Target, a NUDIX domain protein from Kurthia (possibly one domain of the full protein): MEEFFDIYNRDRIKQHRQVRRGDPLPPEDLHMVIHVCIFNERGELLIQQRHKTKNSWANLYDVSCGGAALVGETSQQAAERELYEELGIMYDFSEMRPQLTMNFTRGFDDYYIIESFVDVHTLQLQEDEVQEAHFATKEEVLQLLRTEQFVPYFESFIHLLFEAKTAYGSVKNQ

Starting design, a 66-residue minibinder: SKKEEMARLRQRIYEAQEAGPPALARFVAELIELRRRGNQYAAFLLWRLERQHGMTADELIARGRR

Backbone model:
Amino acid sequence: MEEFFDIYNRDRIKQHRQVRRGDPLPPEDLHMVIHVCIFNERGELLIQQRHKTKNSWANLYDVSCGGAALVGETSQQAAERELYEELGIMYDFSEMRPQLTMNFTRGFDDYYIIESFVDVHTLQLQEDEVQEAHFATKEEVLQLLRTEQFVPYFESFIHLLFEAKTAYGSVKNQ
Amino acid sequence: SKKEEMARLRQRIYEAQEAGPPALARFVAELIELRRRGNQYAAFLLWRLERQHGMTADELIARGRR
Repeated sequence: MEEFFDIYNRDRIKQHRQVRRGDPLPPEDLHMVIHVCIFNERGELLIQQRHKTKNSWANLYDVSCGGAALVGETSQQAAERELYEELGIMYDFSEMRPQLTMNFTRGFDDYYIIESFVDVHTLQLQEDEVQEAHFATKEEVLQLLRTEQFVPYFESFIHLLFEAKTAYGSVKNQ
Repeated sequence: SKKEEMARLRQRIYEAQEAGPPALARFVAELIELRRRGNQYAAFLLWRLERQHGMTADELIARGRR
């Protein structure tokens, strides 16, 4: 099944055009990618290991889940779908905004940071997408980065994710 | 495949919502039957639809038959 993405302009406005996954994007055509970061009550991040057959970053650990928004989806709807499809978790994002949005060359990375109880033994991992998942401390994530076993985020970004779990914005919890 | 079935159901919801309440009601009834047969993705889609519309699946069906 071919997947299509809505095209956005630099102001994040849908252009009523779509692009097929894998087709080239002109520089002014942007798409949306979402990421979900689930923290437990101990402040540990649920990380996933990407399946060995993935086209990019195969076998590396990543944040809890993520993927491109498909045609017709809001950012929130894409987060709901990816989380359910990859991990079997139902979570309502409809009243949320991403805690972080990062511009990249071909679009927008929306990061949703949630604190939720998750029993890793009940996860329903999507075959061909996710090999395993477990909760990791920040120190474990940084060690995986340094040993090239994690998607190569900047270490400063990992620090930011762990701090952002406590508040919206760039100011510490009041 | 399981991945292809999920994509097909996603596309059918998109089309049913664009077509209006009668088409959505018919597809919601199909999702209920799929859920009863153990299709967990259909259960997820019904959960999303109920929240999107502020209505139960049965209410969505009734709305489409008015």

The site on the target combines helical residues (Gln77, Glu80, Arg81, Tyr84, Glu85) with nearby loop residues, including Met1, Leu70 to Gly72, Met90 to Asp92, Asp128 and Glu129. The binder faces it with helices 1 and 3. All structures and binding changes here come from a model's predictions, and none is measured.

The first variant combines M6R, R48N and R66Q. In the starting binder, Met6 grazes the target's Glu85 and Gln126, Arg48 brushes Gln77, Glu80 and Arg81, and Arg66 has no steady contact. In silico, affinity improves over the start, and this variant becomes the running best. Arg6 hydrogen-bonds to the backbone of Glu85, Asn48 hydrogen-bonds to Glu80, and Gln66 stays off the interface. The binder's Gln11 also settles against the target's Met1. The new hydrogen bonds plausibly help, but no single substitution can be credited.

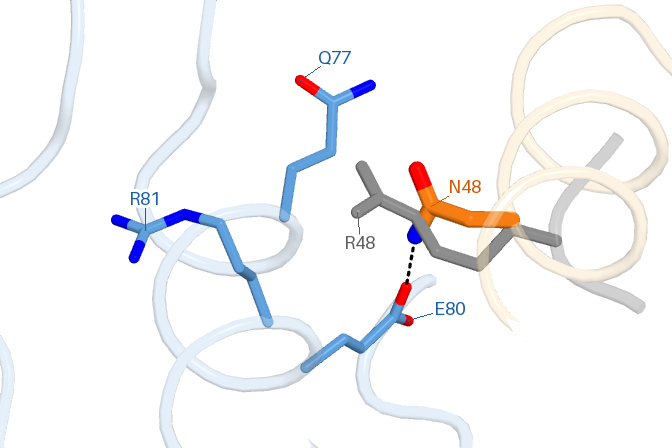
R48N near the target's Gln77, Glu80 and Arg81, with the old side chain gray, the new one orange and target residues blue. The close-ups each come from a single predicted structure, whose polar contacts are dashed; the text counts only contacts that most of the models share.

Y41F removes the hydroxyl from the binder's Tyr41, which lies against the target's Tyr84 and Glu85 and hydrogen-bonds to the latter. In the model, this seems to hurt binding. Phe41 keeps the packing but cannot make the hydrogen bond, and Arg6 loses its own bond to Glu85. The hydroxyl probably matters as a donor to this acidic residue.

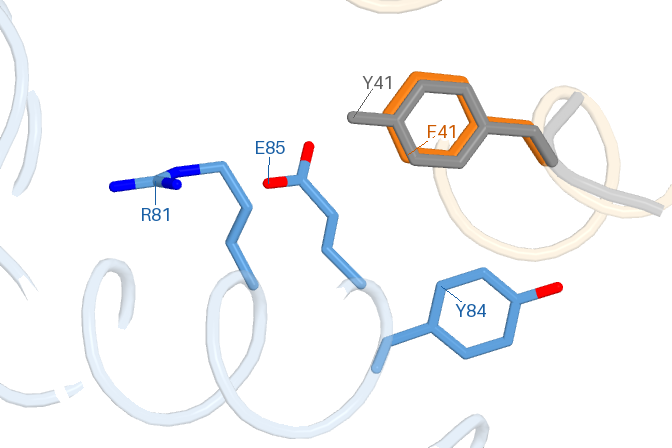
Y41F with the target's Arg81, Tyr84 and Glu85.

F44V shrinks the binder's Phe44, whose ring rests on Glu80, Arg81 and Tyr84 of the target helix. Carrying it, the binder forms a predicted interaction far weaker than that of the running best, and the model cannot place it reliably. Valine is hydrophobic too, but is probably too short to cover the same surface.

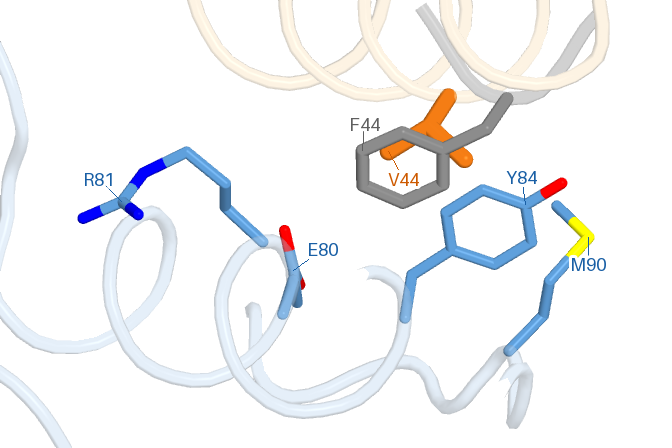
F44V with the target's Glu80, Arg81, Tyr84 and Met90.

R8L replaces Arg8 on binder helix 1, which leans on the target's Met1. The short version: likely no change in predicted binding. Leu8 takes over that contact, while the binder's Gln52 loses its packing against Gln77. The charge at position 8 appears dispensable.

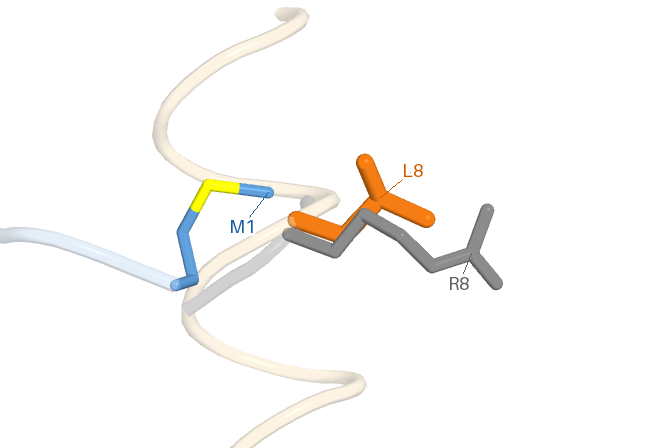
R8L beside the target's Met1.

R8Q puts a neutral polar side chain in place of the same arginine against Met1. Computed affinity is on par with the running best. Gln8 also reaches Met1, although the binder's Gln11 no longer does. Three different chemistries serve equally, suggesting an undemanding contact, and Arg8 stays.

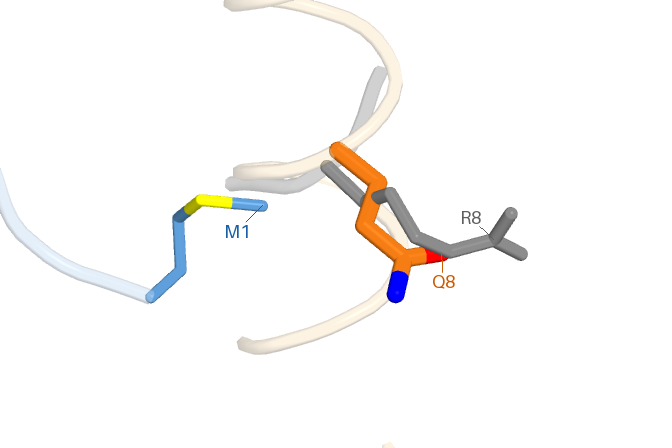
R8Q beside the target's Met1.

K3P replaces Lys3, near the start of binder helix 1, which forms a salt bridge with the target's Glu129. The substitution seems to hurt modelled binding. Pro3 only skims Asp128, and the packing of binder residues Arg10 on Arg81 and Gln11 on Met1 disappears. Losing a positive charge beside an acidic loop is a likely cause, though proline may also shift the helix.

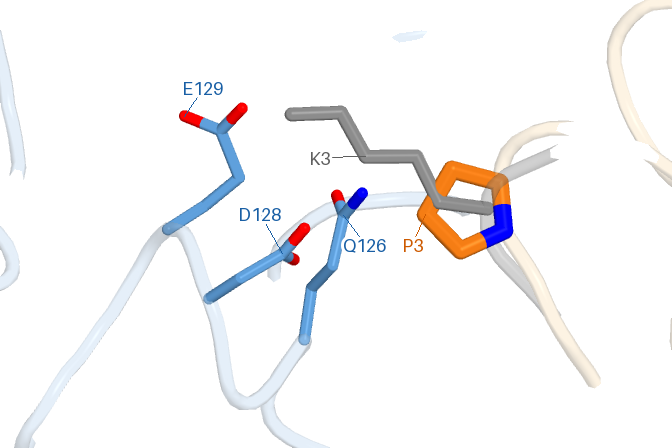
K3P with the target's Gln126, Asp128 and Glu129.

Q40P alters Gln40 on binder helix 3, whose backbone hydrogen-bonds to the target's Tyr84. With it, the predicted interaction matches that of the running best. Pro40 retains the bond, and Lys3 gains a salt bridge with Asp128. A contact made through the backbone presumably has little need of the glutamine side chain. The substitution is not carried forward.

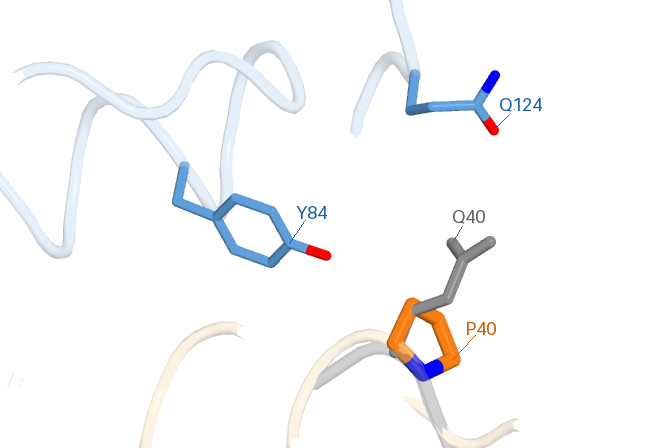
Q40P with the target's Tyr84 and Gln124.

Y14R exchanges the binder's Tyr14, which covers the target's Val71 and Gly72, for arginine. The computed verdict is likely no change, so Tyr14 stays. Arg14 touches only Val71, and Gln11 comes off Met1. Arginine's long aliphatic stem may stand in adequately for the ring.

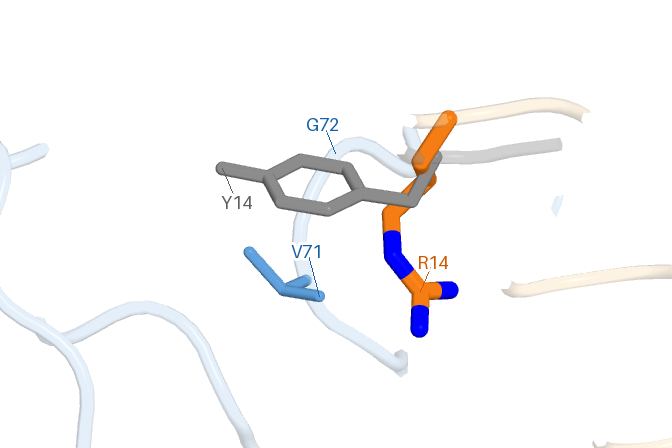
Y14R with the target's Val71 and Gly72.

The next variant combines Y14V, L34M and W47A. The binder's Tyr14 sits on Val71 and Gly72, Leu34 on helix 2 has no steady target contact, and Trp47 spans Glu80, Met90, Tyr91 and Asp92. In silico, affinity falls far below the running best, and no trustworthy binding pose emerges. Removing two large aromatic side chains probably strips away too much packing, but the three substitutions cannot be judged separately.

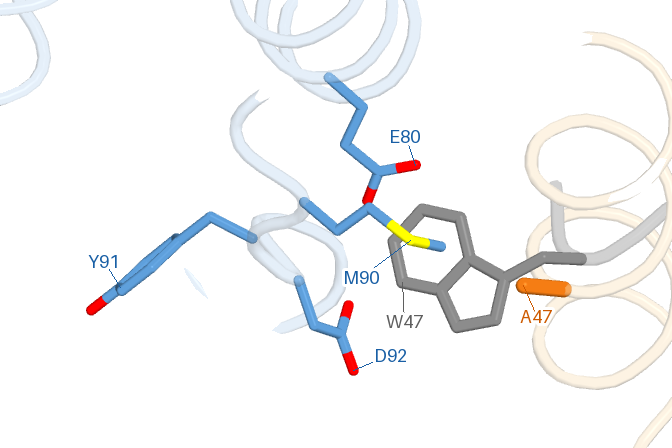
W47A with the target's Glu80, Met90, Tyr91 and Asp92.

R6K keeps the positive charge of the binder's Arg6, which hydrogen-bonds to the backbone of the target's Glu85. It seems to hurt predicted binding. Lys6 finds no steady contact. Elsewhere, Lys3 gains a salt bridge with Asp128, and Gln52 trades packing on Gln77 for a hydrogen bond. Charge alone appears insufficient at position 6, where arginine's longer reach and broad guanidinium group may matter.

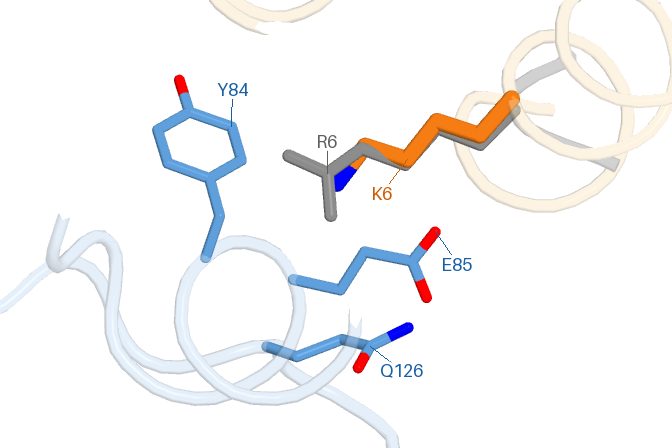
R6K with the target's Tyr84, Glu85 and Gln126.

W47R puts arginine in place of the binder's Trp47, which lies across the target's Glu80 and Met90 to Asp92. Carrying it, the binder forms a modelled interaction weaker than that of the running best. Arg47 contacts only Met90, and Gln52 slips off Gln77. No salt bridge forms despite the two nearby acids, so this patch seems to reward the broad, flat indole more than a complementary charge.

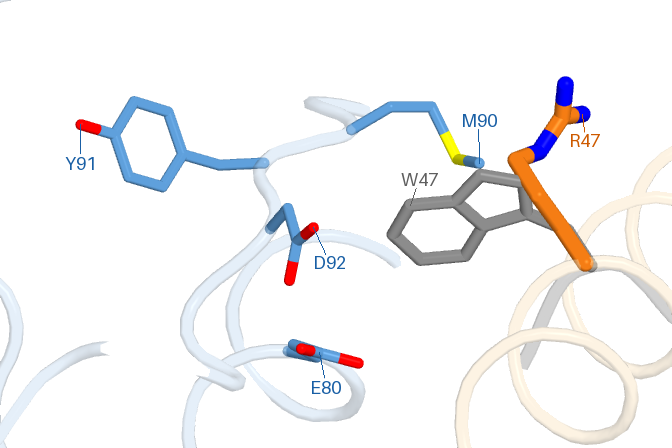
W47R with the target's Glu80, Met90, Tyr91 and Asp92.

F44N swaps the binder's Phe44, packed against Glu80, Arg81 and Tyr84, for a small polar residue. In short, the prediction is much worse binding, with no dependable pose. Asparagine and valine differ in polarity yet fare alike, which points to the size and shape of the phenyl ring as the important features.

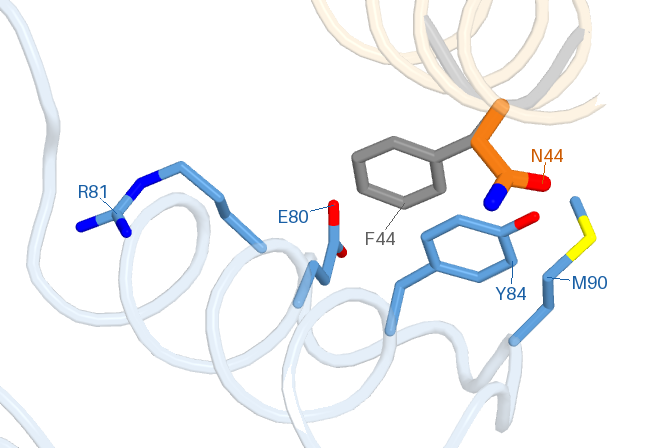
F44N, laid onto the earlier design's pose, with the target's Glu80, Arg81, Tyr84 and Met90.

N48Q adds one methylene to the binder's Asn48, which hydrogen-bonds to the target's Glu80. Computed affinity improves greatly, and this variant becomes the running best. Gln48 keeps the Glu80 bond and adds one to the backbone of Gln77, while the binder's Gln52 moves from packing on Gln77 to hydrogen-bonding with it. The extra length probably lets one amide engage both target residues. Arg6 loses its bond to Glu85, so that bond appears not to be essential.

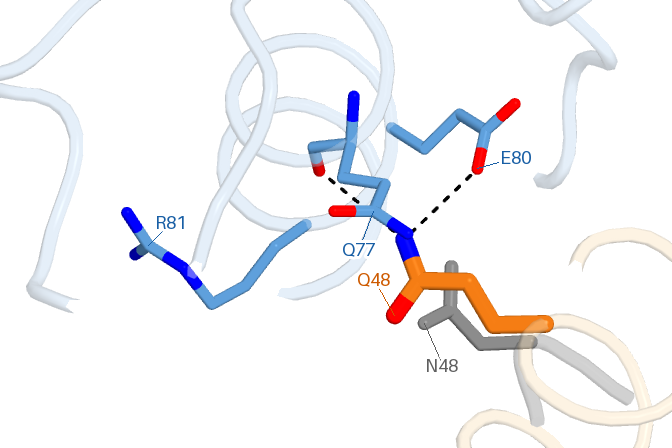
N48Q with the target's Gln77, Glu80 and Arg81.

Q48H replaces the new Gln48, bonded to Glu80 and the Gln77 backbone, with histidine. In the model, this seems to hurt binding badly. His48 packs against both residues and still bonds to Glu80, but the hydrogen bonds from positions 48 and 52 to Gln77 are gone. Arg6 regains its bond and the binder's Arg51 adds one to the target's Ser94, without making up the loss. The rigid ring probably cannot reproduce the amide's geometry, which supports the importance of bonding to Gln77.

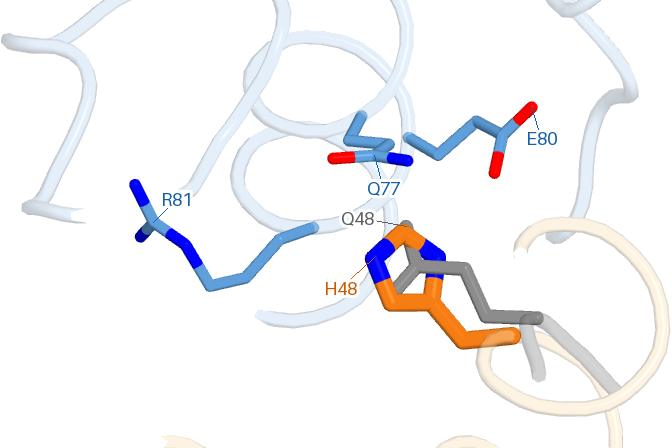
Q48H with the target's Gln77, Glu80 and Arg81.

K3R changes the binder's Lys3, salt-bridged to the target's Glu129, to the other strongly basic residue. The resulting predicted interaction matches that of the running best. Arg3 pairs with both Asp128 and Glu129 and packs against the latter, to no evident benefit. Either positive side chain seems to satisfy this loop, and Lys3 is retained.

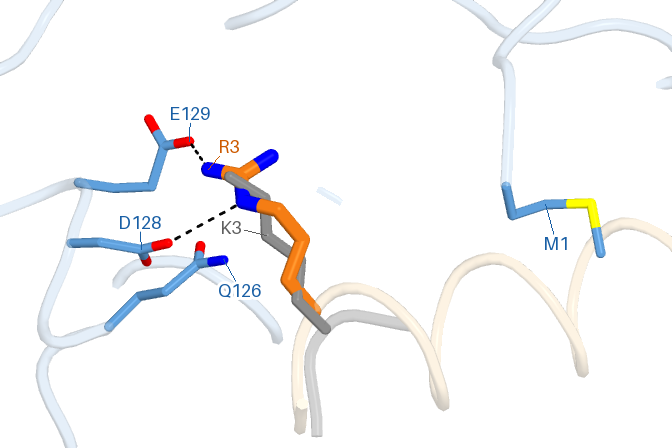
K3R with the target's Met1, Gln126, Asp128 and Glu129.

I13R substitutes Ile13 on binder helix 1, which has no steady target contact. The short version from the model: likely better binding, making this the running best. Arg13 only grazes the target's Gln77, so direct contacts do not explain the gain. Longer-range attraction to a largely acidic site is one possibility.

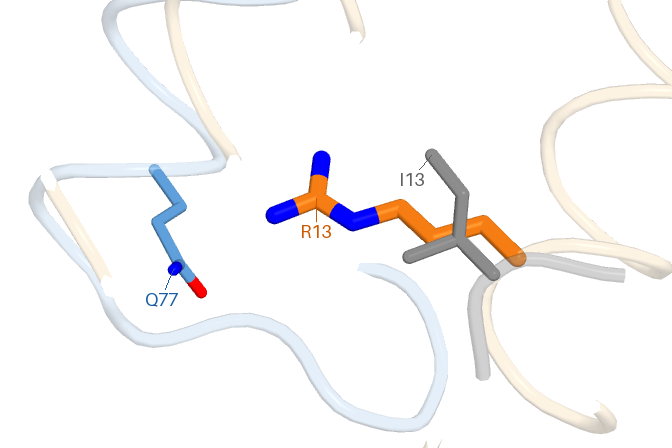
I13R near the target's Gln77.

R13Y replaces that arginine, at the fringe of Gln77, with tyrosine. In silico, affinity declines sharply relative to the running best. Tyr13 touches Gln77 just as lightly, so the contacts again give no explanation. The lost charge or an awkward fit of the ring could contribute.

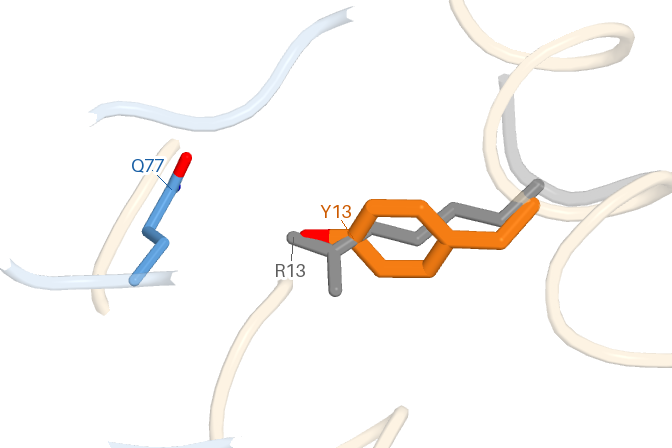
R13Y near the target's Gln77.

The best design overall is the I13R variant, which differs from the start by M6R, I13R, R48Q and R66Q. Its interface is modelled with confidence, and it is predicted to bind far better than the starting design.

Final sequence: SKKEERARLRQRRYEAQEAGPPALARFVAELIELRRRGNQYAAFLLWQLERQHGMTADELIARGRQ

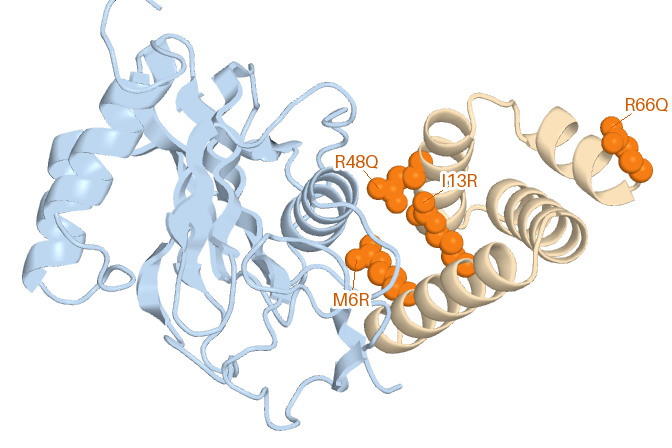
The final complex, with the target pale blue, the binder pale orange and side chains that differ from the start as orange spheres.

The predictions favor an aromatic core on binder helix 3, bordered by well-placed polar groups. Phe44 covers the target's Glu80, Arg81, Tyr84 and Met90, Trp47 extends the packing along Met90 to Asp92, and Tyr41 offers its hydroxyl to Glu85. Position 48 does best with glutamine, which bonds to Glu80 and the Gln77 backbone while Gln52 also bonds to Gln77.

Around this core, the model prefers positive side chains: lysine or arginine at 3 for the target's Asp128 and Glu129, arginine over lysine at 6 beside Glu85, and arginine at 13 for reasons that remain unclear. The binder's Arg10 forms salt bridges with Glu3 and Glu85, and Arg51 with Glu80 and Asp92, though neither is tested by substitution. Positions 8 and 40 tolerate the changes tried, and position 14 accepts arginine. The predictions argue against small side chains at 44, arginine at 47, phenylalanine at 41, histidine or the shorter asparagine at 48, proline at 3 and tyrosine at 13.